The starting design is an antibody Fv set against a secretion system C-terminal sorting domain-containing protein from unclassified Bacteroidota, possibly a single domain of it. All structures and outcomes here are computational predictions, untested by experiment.

Target: MTDPCFNYTGVEENVSGTEDFSIFPNPTNGIFLIKSNNGINEIKIYNVLGEKIYKIKDCKQMKSIEINLSYYPKGVYFVKINDNNKIYTQKILIK

Starting design: VH: EVQLQQSGAELVKPGASVKLSCTASGFPITNNNMHWVKQRPEQGLEWIGRIYPSIDLIKYDPKFQGKATITADTSSNAAYLQLSSLTSEDTAVYFCARERDGFDYWGQGTLVTVSS VL: DIVLTQSPASLAVSLGQRATISCRASESVDYWGEDELHWYQQKPGQPPKLLIYRASRLASGIPTRFSGSGSRTDFTLTINPVEADDVATYYCQQDATSLDAFGGGTKLEIK

Structure prediction before any mutation:
């Protein structure tokens, strides 16, 4: 459980279509919306090297938030979302 | 190149207020955590608080609640620290910093001197 | 809130020798599998510079003679070998909780 990008509940278990949260559009131009029925407390985003390139703490259980990574290199990123009960991980593609 | 340029030194009287600025270049502050850190002369670093500007998400250390006000202006790409009711305890250098994985870029610091 | 206690407050080390600086947290800084503890170097008149992030990862551009180790509550910054350019104050910092905190600092001198 030492690599936050790959050690959650397995690879891509929480892709688009889970009832608890959604991330869209994916693929994205770098701008995407995260929605969560349970609320969002924290978001962390990692590149393929495991570097944290984005973090928001204390999101006050917001049900949705827009993320803008349009200034970042195109490629695959891993979004980790904490709702105070579980951590969810989803892969996104910025193209 | 990422840079944080802070406003110049301030000499102010007790009881006054001051507003310090931190202008970013090379990245938009809108989608980044911006932090403020205090350092009294010959002393250590004290975390004041942070702002995530796009949703105005602000957090303060309780010691600075009521003393410090953190704001941002995304159109000028700048974060601000306002200090109120100044006393000699507020004499310090104030740094701004960007957070990614730790505080990876820091401003040069702004000296505030509170003197009668 | 988490209190970080650094030791020693100051140390003097001969050039070429090893310097070891400790940071102890009052509560674990592990946050869902990552130790959210970072180390900074500050030379007089300068802002702090990030050395180590997440306990043991070397920041970009930092020489490999700097290393970090430890977990949960007990962390160590090691400088080996110490060079003249390393005269500075070193700080640990945690962001595992909603309130960030710095340690009190450790001043390194050459003897």

Numbering is sequential along each chain. Binder residues are marked VH or VL, and unmarked residues are the target's.

The Fv lies across a lysine-rich strand and its flanking loops. K52 forms salt bridges with VH D101 and VL E36, K55 with VH E99 and VL D95, and K57 with VL D100. VH Y52 rests on Y54 and I56, while VL Y31 and VL W32 reach the strands carrying E42 and I87. Each trial modifies the parent, the best design so far, and is compared with it.

## Trial 1: VH 57 and VL 32

With VH L57Y and VL W32F, the modelled interface deteriorates, and both are discarded. The CDR-H2 tyrosine trades leucine's packing on the D58–K60 loop for P4, C5 and a hydrogen bond to the K57 backbone. The CDR-L1 phenylalanine keeps I87 and adds E42 and N82. VH R50 stops packing against K57, but the cause of the decline is unclear.

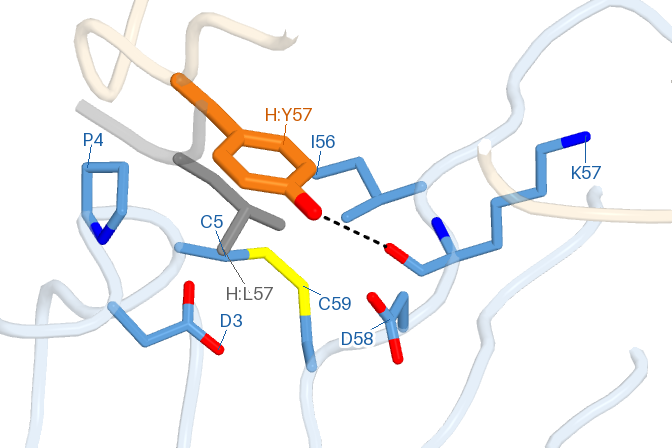
VH L57Y near P4, C5 and K57–C59, with the old side chain gray, the new one orange and target residues blue. Throughout, dashed lines are the polar contacts of just the one model drawn; the text counts only contacts that most of the models share.

## Trial 2: VL 34

VL E34K is predicted to impair binding and is dropped. The CDR-L1 glutamate hydrogen-bonds to Y46, whereas lysine merely grazes K80. Added positive charge probably suits this lysine-rich surface poorly.

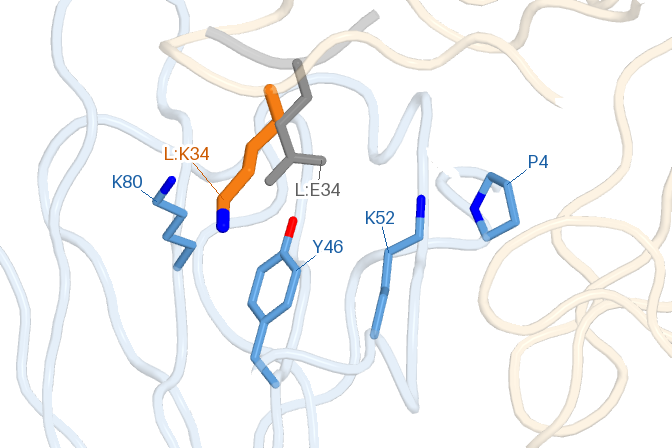
VL E34K beside Y46, K52 and K80.

## Trial 3: VH 101 and VL 95

VH D101G with VL D95T greatly impairs predicted binding, so the parent stays. These CDR-H3 and CDR-L3 aspartates pair with K52 and K55 and also hydrogen-bond to the target backbone. The variant has no reliable placement, plausibly because two salt bridges vanish together.

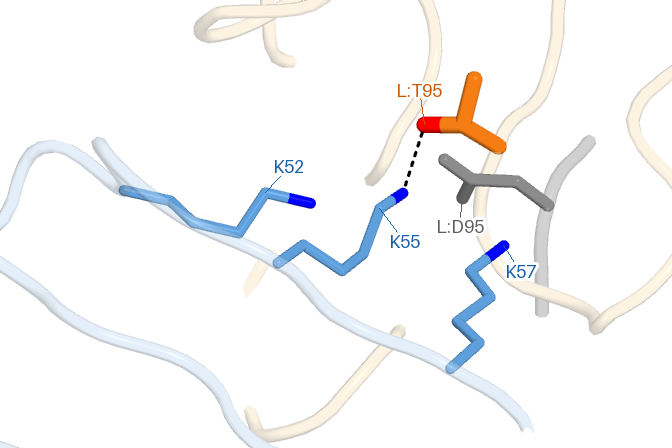
VL D95T with K52, K55 and K57.

## Trial 4: VH 32 and VH 101

The modelled interface deteriorates sharply under VH N32M and VH D101Y, and neither is kept. The CDR-H1 asparagine has no steady contact to lose, but tyrosine cannot reproduce the aspartate's salt bridge to K52. No dependable pose emerges, again casting suspicion on the loss of VH D101.

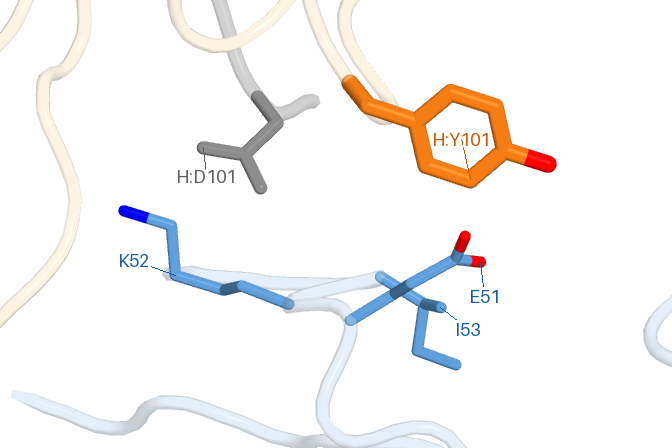
VH D101Y near E51, K52 and I53.

## Trial 5: VH 100

VH R100W is predicted to impair binding and is set aside. Like the CDR-H3 arginine, tryptophan packs against I53 and hydrogen-bonds to Y72. It also packs on Y72, and VH D101 gains a backbone hydrogen bond to K52, so the contacts leave the decline unexplained.

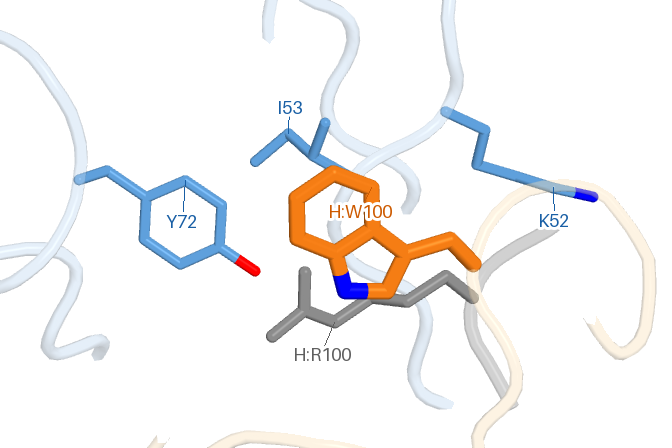
VH R100W with K52, I53 and Y72.

## Trial 6: VH 33 and VL 54

Combining VH N33I and VL R54E makes the modelled interface deteriorate, and the parent stands. In CDR-H1, isoleucine touches K55 but cannot keep asparagine's hydrogen bond to its backbone. In CDR-L2, glutamate turns a like-charge encounter with K52 into a salt bridge but loses the bond to the G50 backbone. VH Y52 also leaves Y54. These losses may outweigh the improved charge pairing.

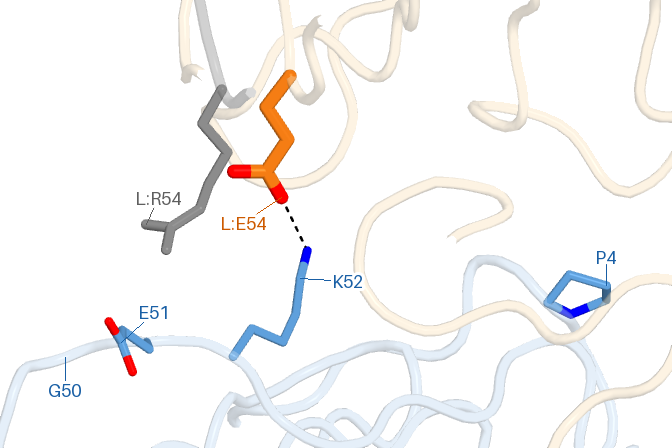
VL R54E beside G50, E51 and K52.

## Trial 7: VL 31 and VL 54

VL Y31N and VL R54W leave predicted binding about the same and are not adopted. Asparagine keeps the E42 hydrogen bond and bonds to K44 through the backbone, but loses tyrosine's packing and its bond to N82. Tryptophan exchanges the G50 bond for packing on Y46 and K52, while VL W32 gains contacts. Gains and losses may cancel.

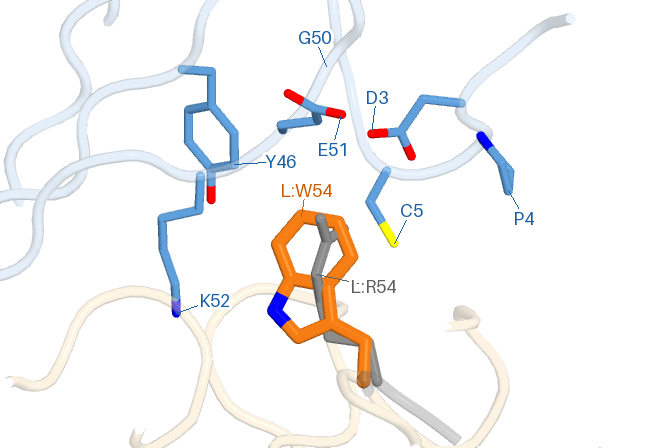
VL R54W near Y46, G50 and K52.

## Trial 8: VH 52 and VH 99

The modelled interface improves with VH Y52F and VH E99D, which form the new parent. Phenylalanine in CDR-H2 gives up the hydrogen bond to Y54 but still covers Y54 and I56. The shorter CDR-H3 acid retains the K55 salt bridge without packing against the lysine. The essential contacts appear to survive, though nothing new explains the gain.

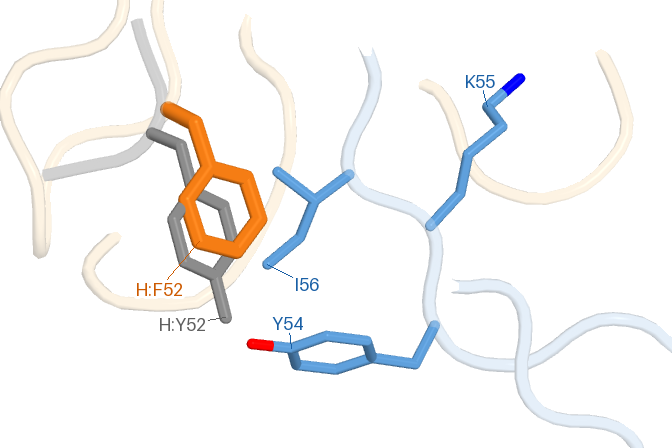
VH Y52F against Y54, K55 and I56.

## Trial 9: VH 55 and VH 99

Predicted binding holds steady with VH I55L and VH D99E, and the parent is retained. In CDR-H2, leucine packs on I56, which isoleucine only brushes along with M62 and I65. Glutamate keeps the K55 salt bridge and restores packing there. Both may be neutral, or their effects may offset.

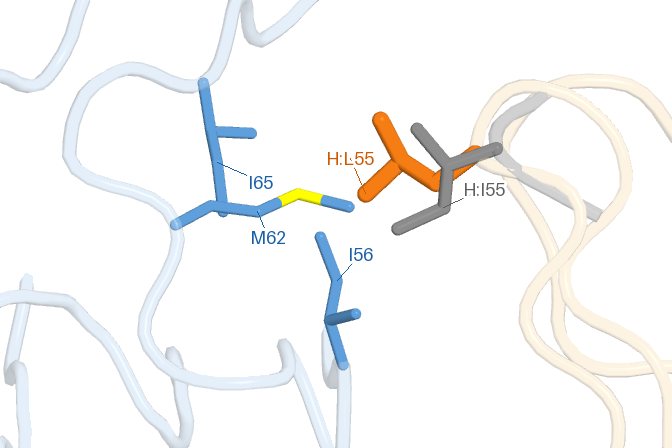
VH I55L with I56, M62 and I65.

## Trial 10: VH 33 and VH 52

VH N33R with VH F52Y is predicted to impair binding severely, and the pair is rejected. The complex cannot be placed with confidence. Since the starting design accommodates this tyrosine, arginine is the likelier cause: it puts a long, positive side chain where asparagine bonds to the K55 backbone.

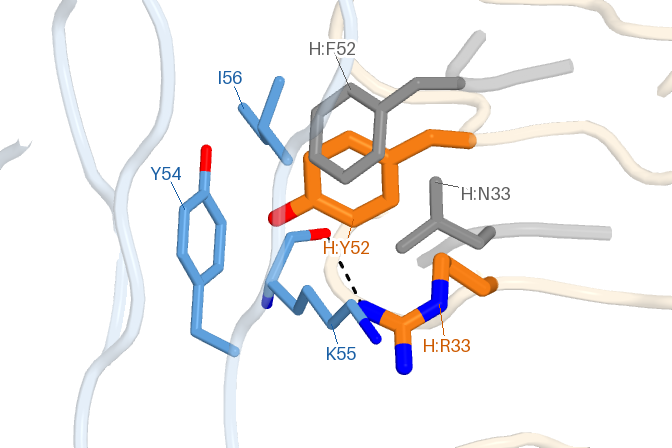
VH F52Y and VH N33R near Y54, K55 and I56.

## Trial 11: VL 31

VL Y31H improves the modelled interface and enters the parent. Histidine keeps tyrosine's hydrogen bond and packing with E42 but releases K44 and N82. Neighbouring VL W32 now lies against E42, K44 and K80, suggesting that the smaller ring makes room for it. Similar tryptophan contacts arose in trial 7 without net benefit, so histidine's own packing may also matter.

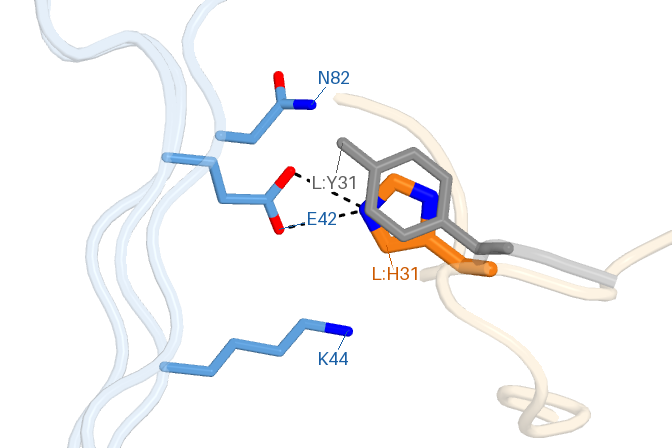
VL Y31H beside E42, K44 and N82.

## Trial 12: VH 52 and VL 53

With VH F52Y and VL Y53S, the modelled interface is essentially unchanged, as is the parent. Tyrosine regains its hydrogen bond to Y54, while the framework serine loses only a glancing contact with E51. Either aromatic ring seems acceptable at VH 52.

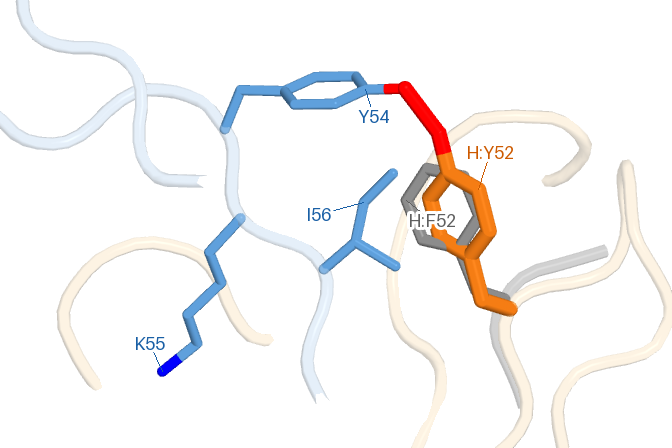
VH F52Y with Y54, K55 and I56.

## Trial 13: VH 100 and VL 95

A large deterioration of the modelled interface follows VH R100W and VL D95G, and both are abandoned. Tryptophan packs on I53 and Y72 without arginine's hydrogen bond. Glycine preserves the backbone bond to K57 but forfeits the K55 salt bridge. The tryptophan alone cost less in trial 5, suggesting that losing the acid adds to the damage.

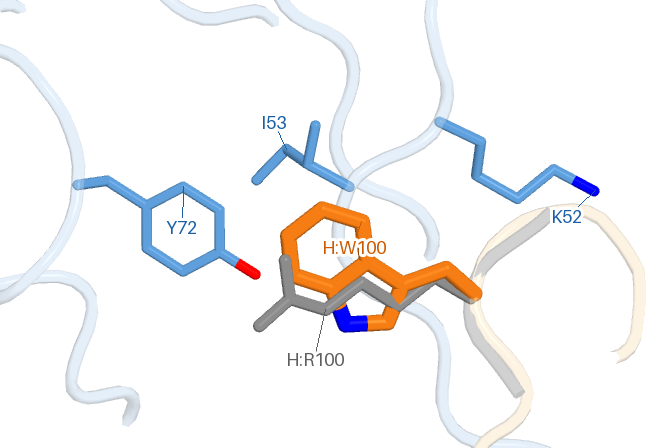
VH R100W near K52, I53 and Y72.

## Trial 14: VH 31 and VH 100

VH N31L and VH R100V make little difference to predicted binding and are not carried forward. The CDR-H1 leucine packs on Y71 and Y72, whereas asparagine touches Y54. Valine keeps I53 but loses Y72, a loss the leucine may cover.

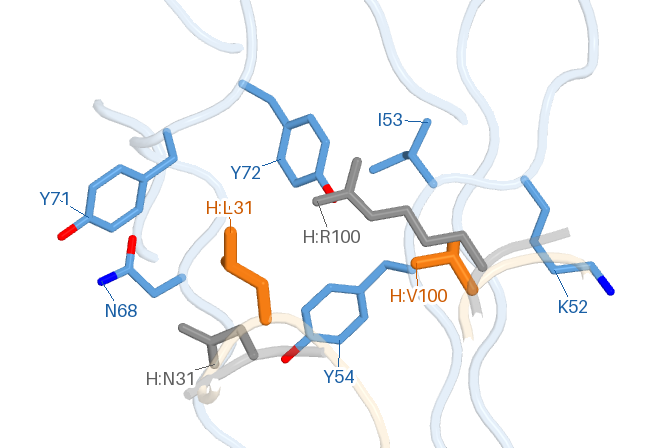
VH R100V and VH N31L among I53, Y54, Y71 and Y72.

## Trial 15: VH 50 and VH 99

VH R50H and VH D99Y strongly impair predicted binding, leaving the parent in place. The CDR-H2 arginine pairs with D58 and packs on K57, but histidine makes no lasting contact. Tyrosine scarcely reaches K55, the aspartate's partner. Losing both salt bridges probably explains the result.

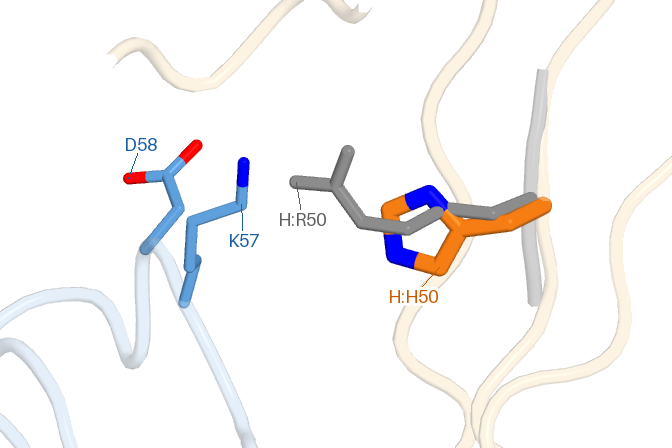
VH R50H beside K57 and D58.

## Trial 16: VH 28 and VL 31

Under VH P28M and VL H31Y the modelled interface deteriorates, and neither is retained. Methionine in CDR-H1 only skims Y71, against which proline packs. Tyrosine recovers K44 and N82 while VL W32 loses E42 and K44, consistent with a reversal of trial 11.

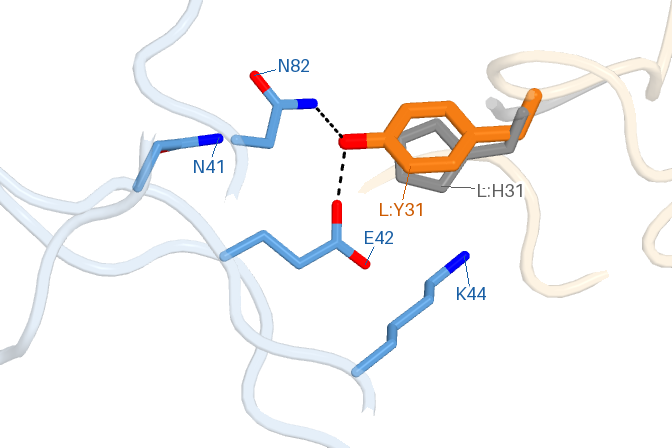
VL H31Y with E42, K44 and N82.

## Trial 17: VH 33 and VL 54

VH N33R with VL R54I is predicted to impair binding markedly, so the parent remains. The new arginine keeps the K55 backbone bond but brings like charge close to that lysine, and VH D99 loses its salt bridge. Isoleucine drops the G50 bond and hardly meets K52. New salt bridges from VL E34 and VL E36 apparently fail to compensate.

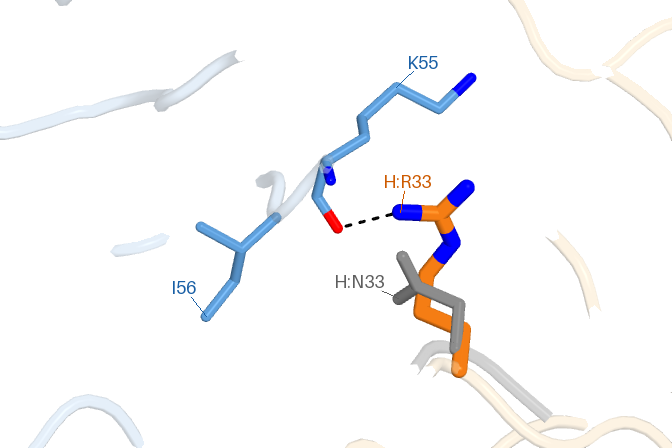
VH N33R next to K55 and I56.

## Trial 18: VH 31 and VH 55

VH N31Y and VH I55L improve the modelled interface, and both are kept. Tyrosine extends asparagine's contact with Y54 to N68, and leucine spreads from I56 onto M62 and I65. Broader packing over this largely hydrophobic patch plausibly helps, though neither replacement can be credited alone.

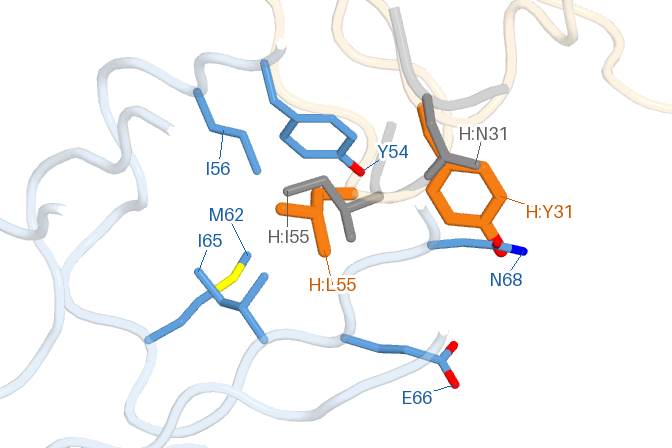
VH I55L and VH N31Y against Y54, I56, M62, I65 and N68.

## The resulting design

The best design is that of trial 18, carrying VH N31Y, VH Y52F, VH I55L, VH E99D and VL Y31H. Its interface is confidently modelled, and its predicted binding is far better than at the start.

Final design: VH: EVQLQQSGAELVKPGASVKLSCTASGFPITYNNMHWVKQRPEQGLEWIGRIFPSLDLIKYDPKFQGKATITADTSSNAAYLQLSSLTSEDTAVYFCARDRDGFDYWGQGTLVTVSS VL: DIVLTQSPASLAVSLGQRATISCRASESVDHWGEDELHWYQQKPGQPPKLLIYRASRLASGIPTRFSGSGSRTDFTLTINPVEADDVATYYCQQDATSLDAFGGGTKLEIK

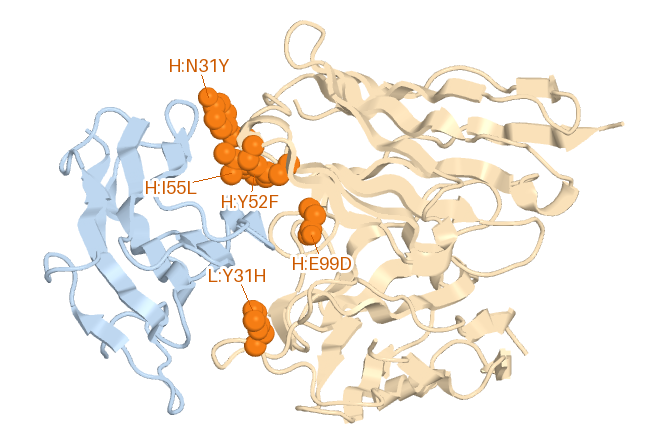
The final complex, with the target pale blue, the binder pale orange and side chains differing from the start as orange spheres.

## What the target asks of a binder

The predictions favor acids facing the target's lysines: VH D101 and VL E36 at K52, VH D99 and VL D95 at K55, and VL D100 at K57, with VH R50 answering D58. Every variant that removed the acid at VH 99, VH 101 or VL 95 fared far worse, although each carried a second replacement.

Around this charged core, they favor aromatic rings at VH 31 and VH 52 over Y54, leucine at VH 55 against I56, M62 and I65, and histidine at VL 31 beside VL W32, facing E42. Asparagine at VH 33 appears well suited to the K55 backbone. They disfavor new positive charge at VH 33 or VL 34, tryptophan at VH 100, and trading the core salt bridges for neutral side chains, however bulky.